The target was precorrin-2 C20-methyltransferase from Archaea: MKLYCVGCGPGDPELLTVRAVNLIRGAEVIFAPTAREGKPSIALSVVEQYVDKAAKAVSLVFPMVKDRESLKDYWRRNADEIASAVRSGKKVVYLTVGDPALYSTWIYIHRELKKSHPDVEVEIVPGVASMFAIANKAKISLAEGDETVAIVPACYDMERVKRTANACDTVIFLKDGRYFDNVISMLGEAGFPDDASIAIAQDVDSEGEILEMTTLADQRGRKGPTEKYFSIMVAKKKSARQQQQQ
The starting binder was a nanobody, numbered sequentially from its first residue: QVQLVESGGGLVQAGGSLRLSCAASGRTSSINSMGWFRQAPGKERESVAAISRKINAEHYADSVKGRFTISRDNSKNTVYLQMNSLKPEDTAVYYCAALVVRKGYMVSPTEYWGQGTQVTVSS

Predicted complex (target, then binder):
């Protein structure tokens, strides 16, 4: 009895791995996460051209609520439903956007499967995380030599973020530009110089994907509105000039 | 850009039936899925049902399973919600929604909403 967890990459179907495509094409049941009941899965939308017409696609709810007991009930029920499909002998795939190892709903499913369904064997297929796709589109490196990189998923605890940024050479912010002005100010306090290299990726409904290469100083002089935010920001202590010299 | 227009709402007695329609216009080929949400006075908007445009995927809220059926006619860019065995608790404004997922180096979902149609179920 085997379950495949498949990373779907950042959104472009050409950035799926060959193994991901083969597994999706062969799947009889495909599970994918959704944030609320009745809302279609984004992961299914990314891979839909490869899904067999006869396959059954099932969206599993992972709500964005703070009540931990409610979350655990959803995780357990979702894992039970997946395990039931696997035990029926069907070829089953679980999808996640990007890579399963990073901030994915797979983490919760895997935990519940180990606990309640240890007889279900899992195989995890990696995918291209958006931060790597954006870094390559921007034609920048994330780290070289002994440099360290931090990945920051949320900025509501700015003192924790500041300590992290102070200790690292590159910080990747994954969402929520509500804190844009605070992040820009904090980076200066965390040892990022005025000419520190900043890449900002946004997805604007009418403009598509927008990538801005800039410096900390340029952003400090700009007032970002609170409702506008980046989808991904990469901040490097080294300037573009320093990166070219090495 | 996608525009959504709902129709078919109205007043019905408990136990009765209604059929809602949602016609999509504009860049309809970019729609990945469509669905129905509802909002009763003083309550949060909740999902009712959804259907994928291309693949075998339907979803229903627990409160409507067995009573409501979502269907699609892709040639008309229209989805339908057949509501049977209606209860006073189903009284709400029903909104059509469409999901477009723009593909690229990061996933970018956009939701489009209709203006809503009133459904009132009298006891």
């Amino acid at each position: 009895m085997k379950l495949y967890c498949v990373g779907c990459g950042p959104g472009d179907p050409e950035l799926l791995t060959v193994r991901a495509v083969n597994l999706i094409r062969g799947a009889e049941v495909i599970f994918a996460p959704t944030a609320r009941e009745g809302k279609p899965s984004i992961a299914l939308s990314v891979v839909e051209q490869y899904v067999d017409k006869a396959a059954k696609a099932v969206s599993l709810v992972f709500p964005m609520v703070k009540d931990r007991e409610s979350l655990k009930d959803y995780w357990r029920r979702n894992a039970d439903e997946i395990a039931s499909a696997v035990r029926s002998g069907k070829k089953v795939v679980y999808l996640t956007v990007g890579d399963p190892a990073l901030y994915s709903t797979w983490i919760y499913i895997h935990r519940e499967l180990k606990k309640s369904h240890p007889d279900v064997e899992v195989e995890i297929v990696p995918g291209v995380a958006s931060m790597f796709a954006i870094a390559n589109k921007a034609k920048i490196s994330l780290a070289e030599g002994d440099e360290t990189v931090a990945i920051v998923p949320a900025c509501y605890d700015m003192e924790r973020v500041k300590r992290t940024a102070n200790a690292c050479d590159t910080v990747i912010f994954l969402k929520d530009g509500r804190y844009f002005d605070n992040v820009i100010s904090m980076l200066g306090e965390a040892g990022f110089p005025d000419d520190a290299s900043i890449a900002i990726a946004q997805d604007v409904d009418s403009e598509g994907e927008i990538l801005e290469m800039t410096t900390l100083a340029d952003q400090r002089g700009r007032k970002g509105p609170t409702e506008k935010y980046f989808s991904i920001m990469v901040a490097k202590k080294k300037s573009a000039r320093q990166q070219q010299q090495q | 850009q996608v525009q959504l227009v709902e129709s078919g709402g109205g007043l019905v007695q408990a136990g009765g039936s209604l059929r809602l329609s949602c016609a999509a216009s504009g860049r309809t080929s970019s729609i990945n899925s469509m669905g129905w949400f509802r909002q009763a006075p003083g309550k949060e908007r909740e999902s009712v049902a959804a259907i994928s445009r291309k693949i075998n995927a339907e979803h229903y809220a627990d409160s409507v399973k067995g009573r409501f059926t979502i269907s699609r006619d892709n040639s008309k860019n229209t989805v339908y919600l057949q509501m049977n065995s209606l209860k006073p608790e189903d009284t709400a404004v029903y909104y059509c929604a469409a999901l477009v997922v723009r593909k690229g180096y990061m996933v970018s979902p956009t939701e489009y909403w209709g203006q809503g149609t009133q459904v009132t179920v009298s006891s």
Every structure here, and every change in binding, was computed rather than measured.

The first mutant carried S108P. Relative to the best design so far, which was still the starting nanobody, this mutation was predicted to make a far poorer binder of the target. S108 sits in CDR3, where its side chain hydrogen-bonded to the target's D203, a strand residue. P108 had no reliably predicted contact at all. Proline's side chain cannot hydrogen-bond, which may be part of the cost. S108 was kept.

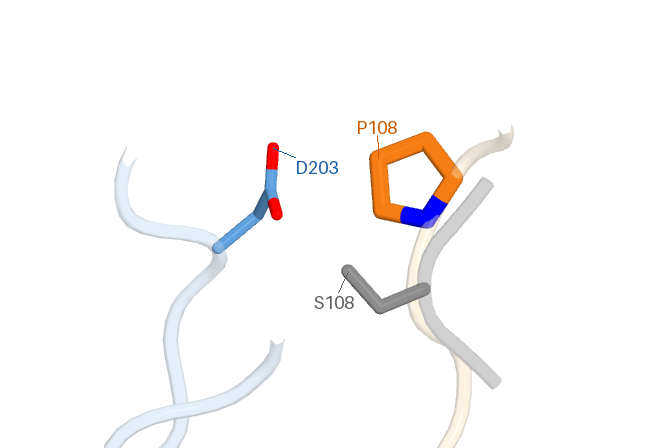
Close-up of S108P, with the old side chain in gray, the new one in orange and the target's D203 in blue. Only one of the repeated predictions is pictured each time, with dashes for its possible hydrogen bonds; only those that persist from model to model count as bonds in the text.

The next mutant combined K54R in CDR2 with L99F in CDR3. With both installed, the binder was predicted to prove far superior, and it became the best design so far. K54 had formed a salt bridge with the target's E48, and R54 formed it again. L99 had rested against the target's P40; F99 covered both P40 and its loop neighbor K39. A broad aromatic ring probably suits that surface better than leucine does, though this mutant alone cannot divide the credit between the two mutations. Around them, the binder's F37 gained contact with the target's G38, while the binder's D62 no longer sat close to the like-charged E37 of the target.

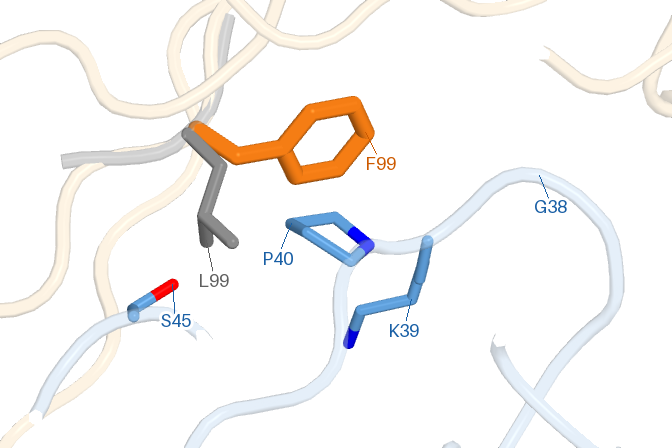
Close-up of L99F with the target's G38, K39, P40 and S45.

N32S, in CDR1, was tried on that design. By prediction, it seemed to leave affinity intact, so the best design so far did not change. N32 had touched the target's S45 and hydrogen-bonded to E48, both on a helix. S32 hydrogen-bonded to S45 instead, and the binder's K103 formed a salt bridge with E48. One polar contact apparently stood in for another, which may be why little changed.

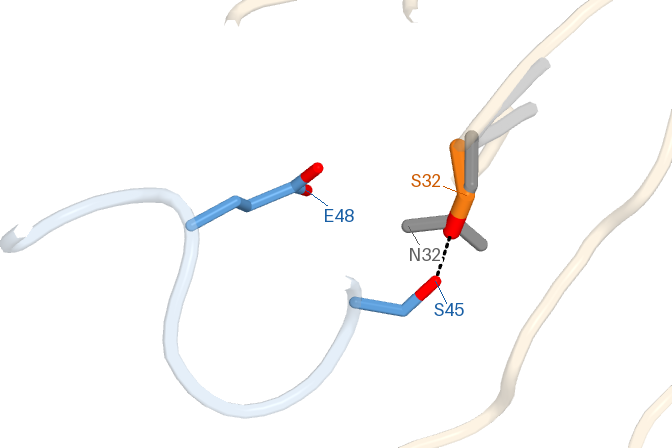
Close-up of N32S with the target's S45 and E48.

Then came N56Y in CDR2 together with Y105H in CDR3. For this mutant, the predicted binding affinity declined sharply, and neither mutation was kept. N56 had paired backbone to backbone with the target's A57, a strand residue; Y56 lost that pairing and made only slight contact with K53. Y105 had lain against the target's L15, A133 and K137, with its backbone hydrogen-bonded to E209. H105 touched G208 and E209 instead, its side chain bonding to E209's backbone. The whole binder also shifted on the target. Histidine is smaller and more polar than tyrosine, so lost coverage may have contributed, but the two mutations cannot be separated.

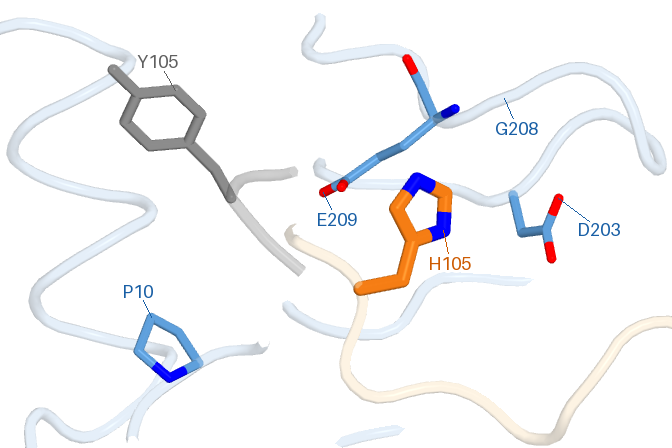
Close-up of Y105H, the old binder laid onto the new pose, with the target's P10, D203, G208 and E209.

With V107W, in CDR3, the binder was predicted to rank alongside the best design so far, which therefore stayed in place. V107 had paired backbone to backbone with the target's P10 and rested on I42. W107 lost the pairing and made only light contact with P10, I42 and D203. On those contacts one might have expected a loss, so they do not explain the result.

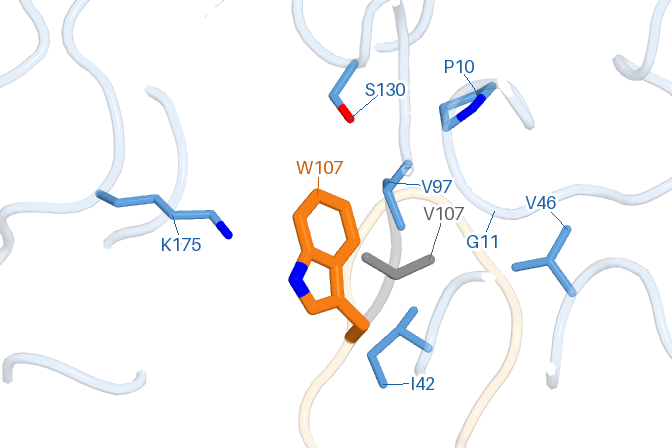
Close-up of V107W with the target's P10, G11, I42, V46, V97, S130 and K175.

The next mutant paired G104E with P109S, both in CDR3. Relative to the best design so far, it was predicted to be a poorer binder of the target, and both mutations were dropped. G104 had paired backbone to backbone with the target's D12. E104 kept that pairing and added contacts with E209, but it also brought two negative charges close together, a plausible penalty. P109 had rested on the target's I42; S109 gave that up for a hydrogen bond with K39. Which mutation did the harm is unknown.

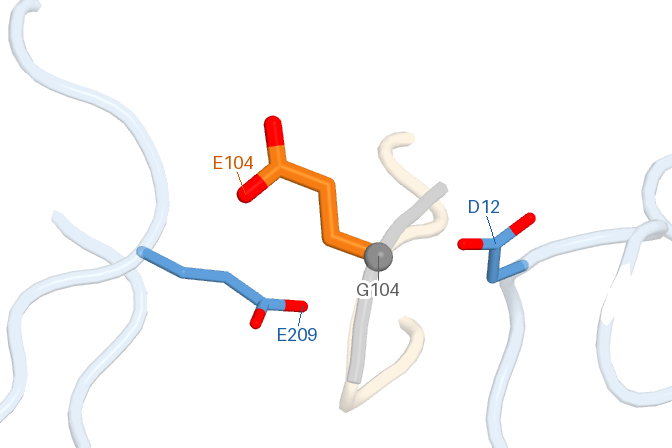
Close-up of G104E with the target's D12 and E209.

F99L returned position 99 to its original leucine while leaving R54 in place. With it installed, the binder was predicted to prove far inferior, so F99 stayed. L99 still met the target's P40 but lost K39, and F37 lost its contact with G38. Leucine is nonpolar too, so the ring and its larger surface are probably what was missed. Because only this residue changed, the result ties much of the earlier gain to F99.

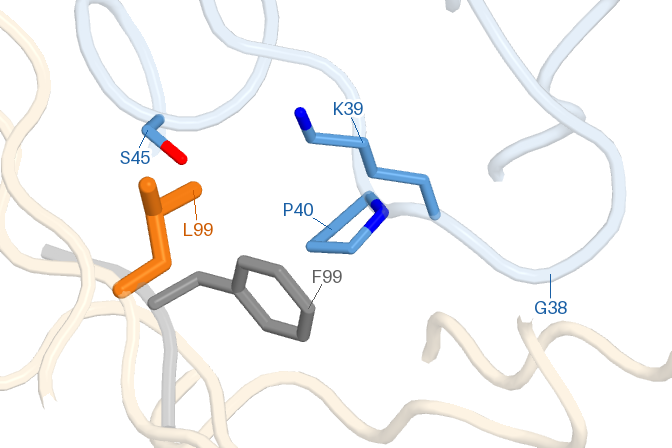
Close-up of F99L with the target's G38, K39, P40 and S45.

F99H and G104L were then tried together. They seemed, by prediction, to diminish affinity severely, and neither was carried forward. F99's contacts with the target's K39 and P40 and G104's backbone pairing with D12 had no dependable replacement in the model. Histidine also has a ring, but a smaller and more polar one, which may suit the proline less well. The leucine at 104 could equally be to blame.

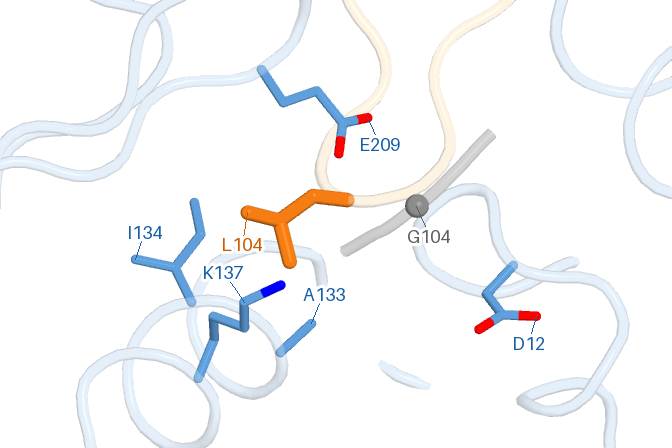
Close-up of G104L with the target's D12, A133, I134, K137 and E209.

For the mutant carrying R54H, in CDR2, the predicted binding affinity held steady, and R54 was retained. R54 had formed a salt bridge with the target's E48. H54 only rested against that residue, while the binder's K103 formed a salt bridge with it. A positive charge arriving from elsewhere may have made up for the one lost.

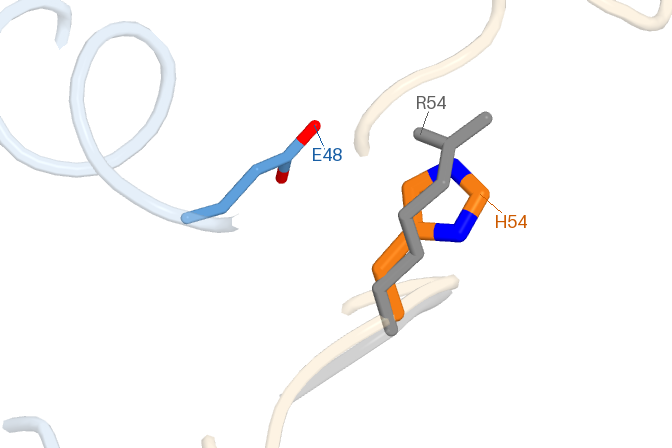
Close-up of R54H with the target's E48.

S33I in CDR1 was joined with S108F in CDR3. With both, the binder was predicted to rank below the best design so far, and both were discarded. I33 touched the target's P40, just as S33 had. F108 spread over Q202, D203 and E209 but lost the hydrogen bond that S108 made to D203. A nonpolar ring among polar and charged residues is probably a poor exchange, although S33I was not tested apart from it.

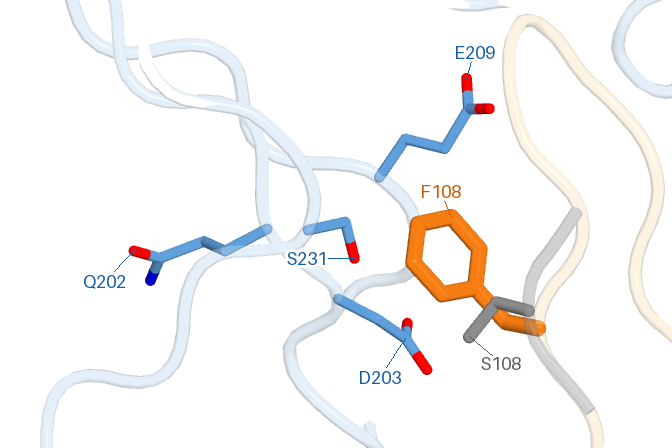
Close-up of S108F with the target's Q202, D203, E209 and S231.

The next mutant placed N56Y beside V107M. Relative to the best design so far, it was predicted to be a far poorer binder of the target, and it was set aside. Y56 found no steady contact, and N56's backbone pairing with the target's A57 was gone. M107 swapped V107's contacts with P10 and I42 for one with D203. A nonpolar side chain gains little beside a charged one, which may have hurt, but the contribution of each mutation remains open.

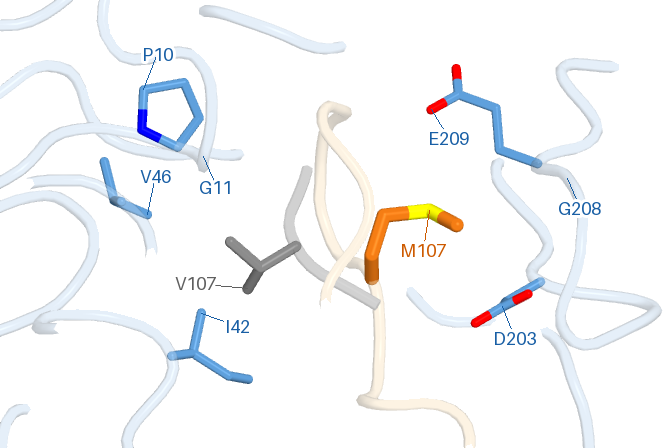
Close-up of V107M with the target's P10, G11, I42, V46, D203, G208 and E209.

V107L was tried alone. With it installed, the binder was predicted to prove superior, and it became the best design so far. Yet L107 made only light contact with the target's I42 and D203, and V107's backbone pairing with P10 disappeared. N32 and K103 also lost hydrogen bonds, to E48 and to S45's backbone, while Y105 gained contact with P10. These contacts do not account for the improvement.

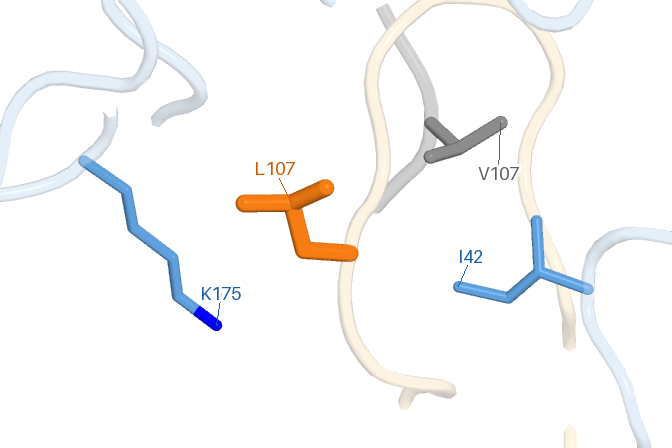
Close-up of V107L, the old binder laid onto the new pose, with the target's I42 and K175.

P109V followed, on the design with L107. It seemed, by prediction, to enhance affinity, and V109 was carried forward. P109 had only grazed the target's P40, whereas V109 touched K39, P40 and I42. A nonpolar side chain plausibly suits the proline and isoleucine there. Nearby, Y105 gained A201 and Q202 but lost P10 and A133, and N32 regained its hydrogen bond to E48.

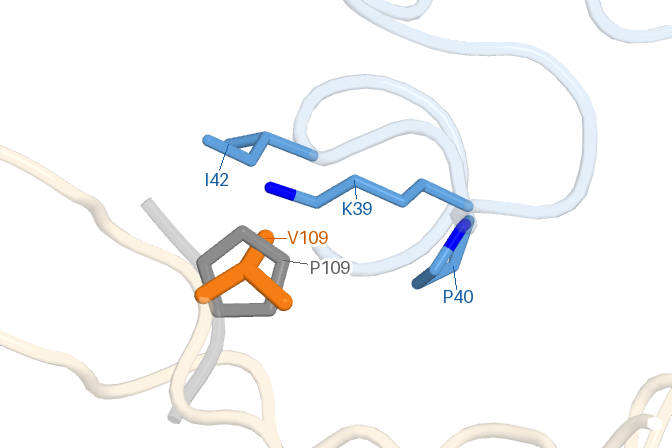
Close-up of P109V with the target's K39, P40 and I42.

S52Y in CDR2 came together with V109I in CDR3. For this mutant, the predicted binding affinity improved, and it became the best design so far. S52 had made only slight contact with the target's E48. Y52 rested on P40 and L44 and hydrogen-bonded to S59 and to the backbone of S41. I109 kept P40 and I42 but lost K39. Tyrosine can offer both a ring and a hydroxyl, which probably helps on this mixed surface, though the gain belongs to the pair.

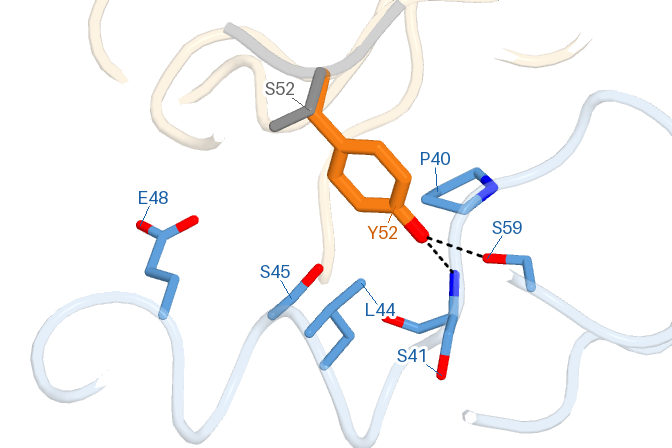
Close-up of S52Y with the target's P40, S41, L44, S45, E48 and S59.

That last mutant was the best overall, and was predicted to bind far better than the starting nanobody. It carried S52Y, K54R, L99F, V107L and P109I: QVQLVESGGGLVQAGGSLRLSCAASGRTSSINSMGWFRQAPGKERESVAAIYRRINAEHYADSVKGRFTISRDNSKNTVYLQMNSLKPEDTAVYYCAAFVVRKGYMLSITEYWGQGTQVTVSS

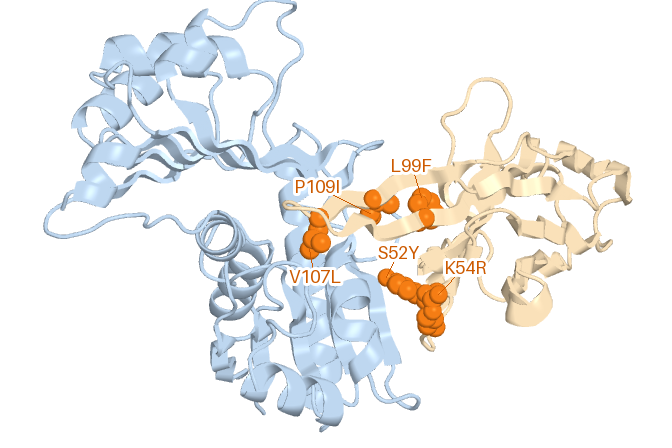
The whole final complex, with the target in pale blue, the binder in pale orange and the side chains that differ from the start as orange spheres.

What, then, does this target want from a binder? The predictions favor a large nonpolar aromatic residue at 99, against the target's K39 and P40; leucine there was clearly worse, and histidine fared badly in a double mutant. They favor a branched nonpolar residue at 109, near P40 and I42, with valine supported on its own and isoleucine only alongside Y52. Position 52 appears to suit tyrosine, with the same caution. At 107, leucine did best, tryptophan changed little and methionine was tested only beside N56Y, so size alone is no guide.

Near the target's E48, the binder has latitude: R54 and H54 were predicted equivalent, as were N32 and S32. At 108, the small, polar serine facing D203 is worth keeping, since proline failed alone and phenylalanine failed in a pair. It also seems prudent to keep N56 and G104, though their replacements were tested only in combinations. R102, which formed a salt bridge with D205 in the final model, and E111, which formed one with K39, match the target's charges but were never varied. Above all, the predictions advise against placing negative charge near E209 or giving up the aromatic ring over P40.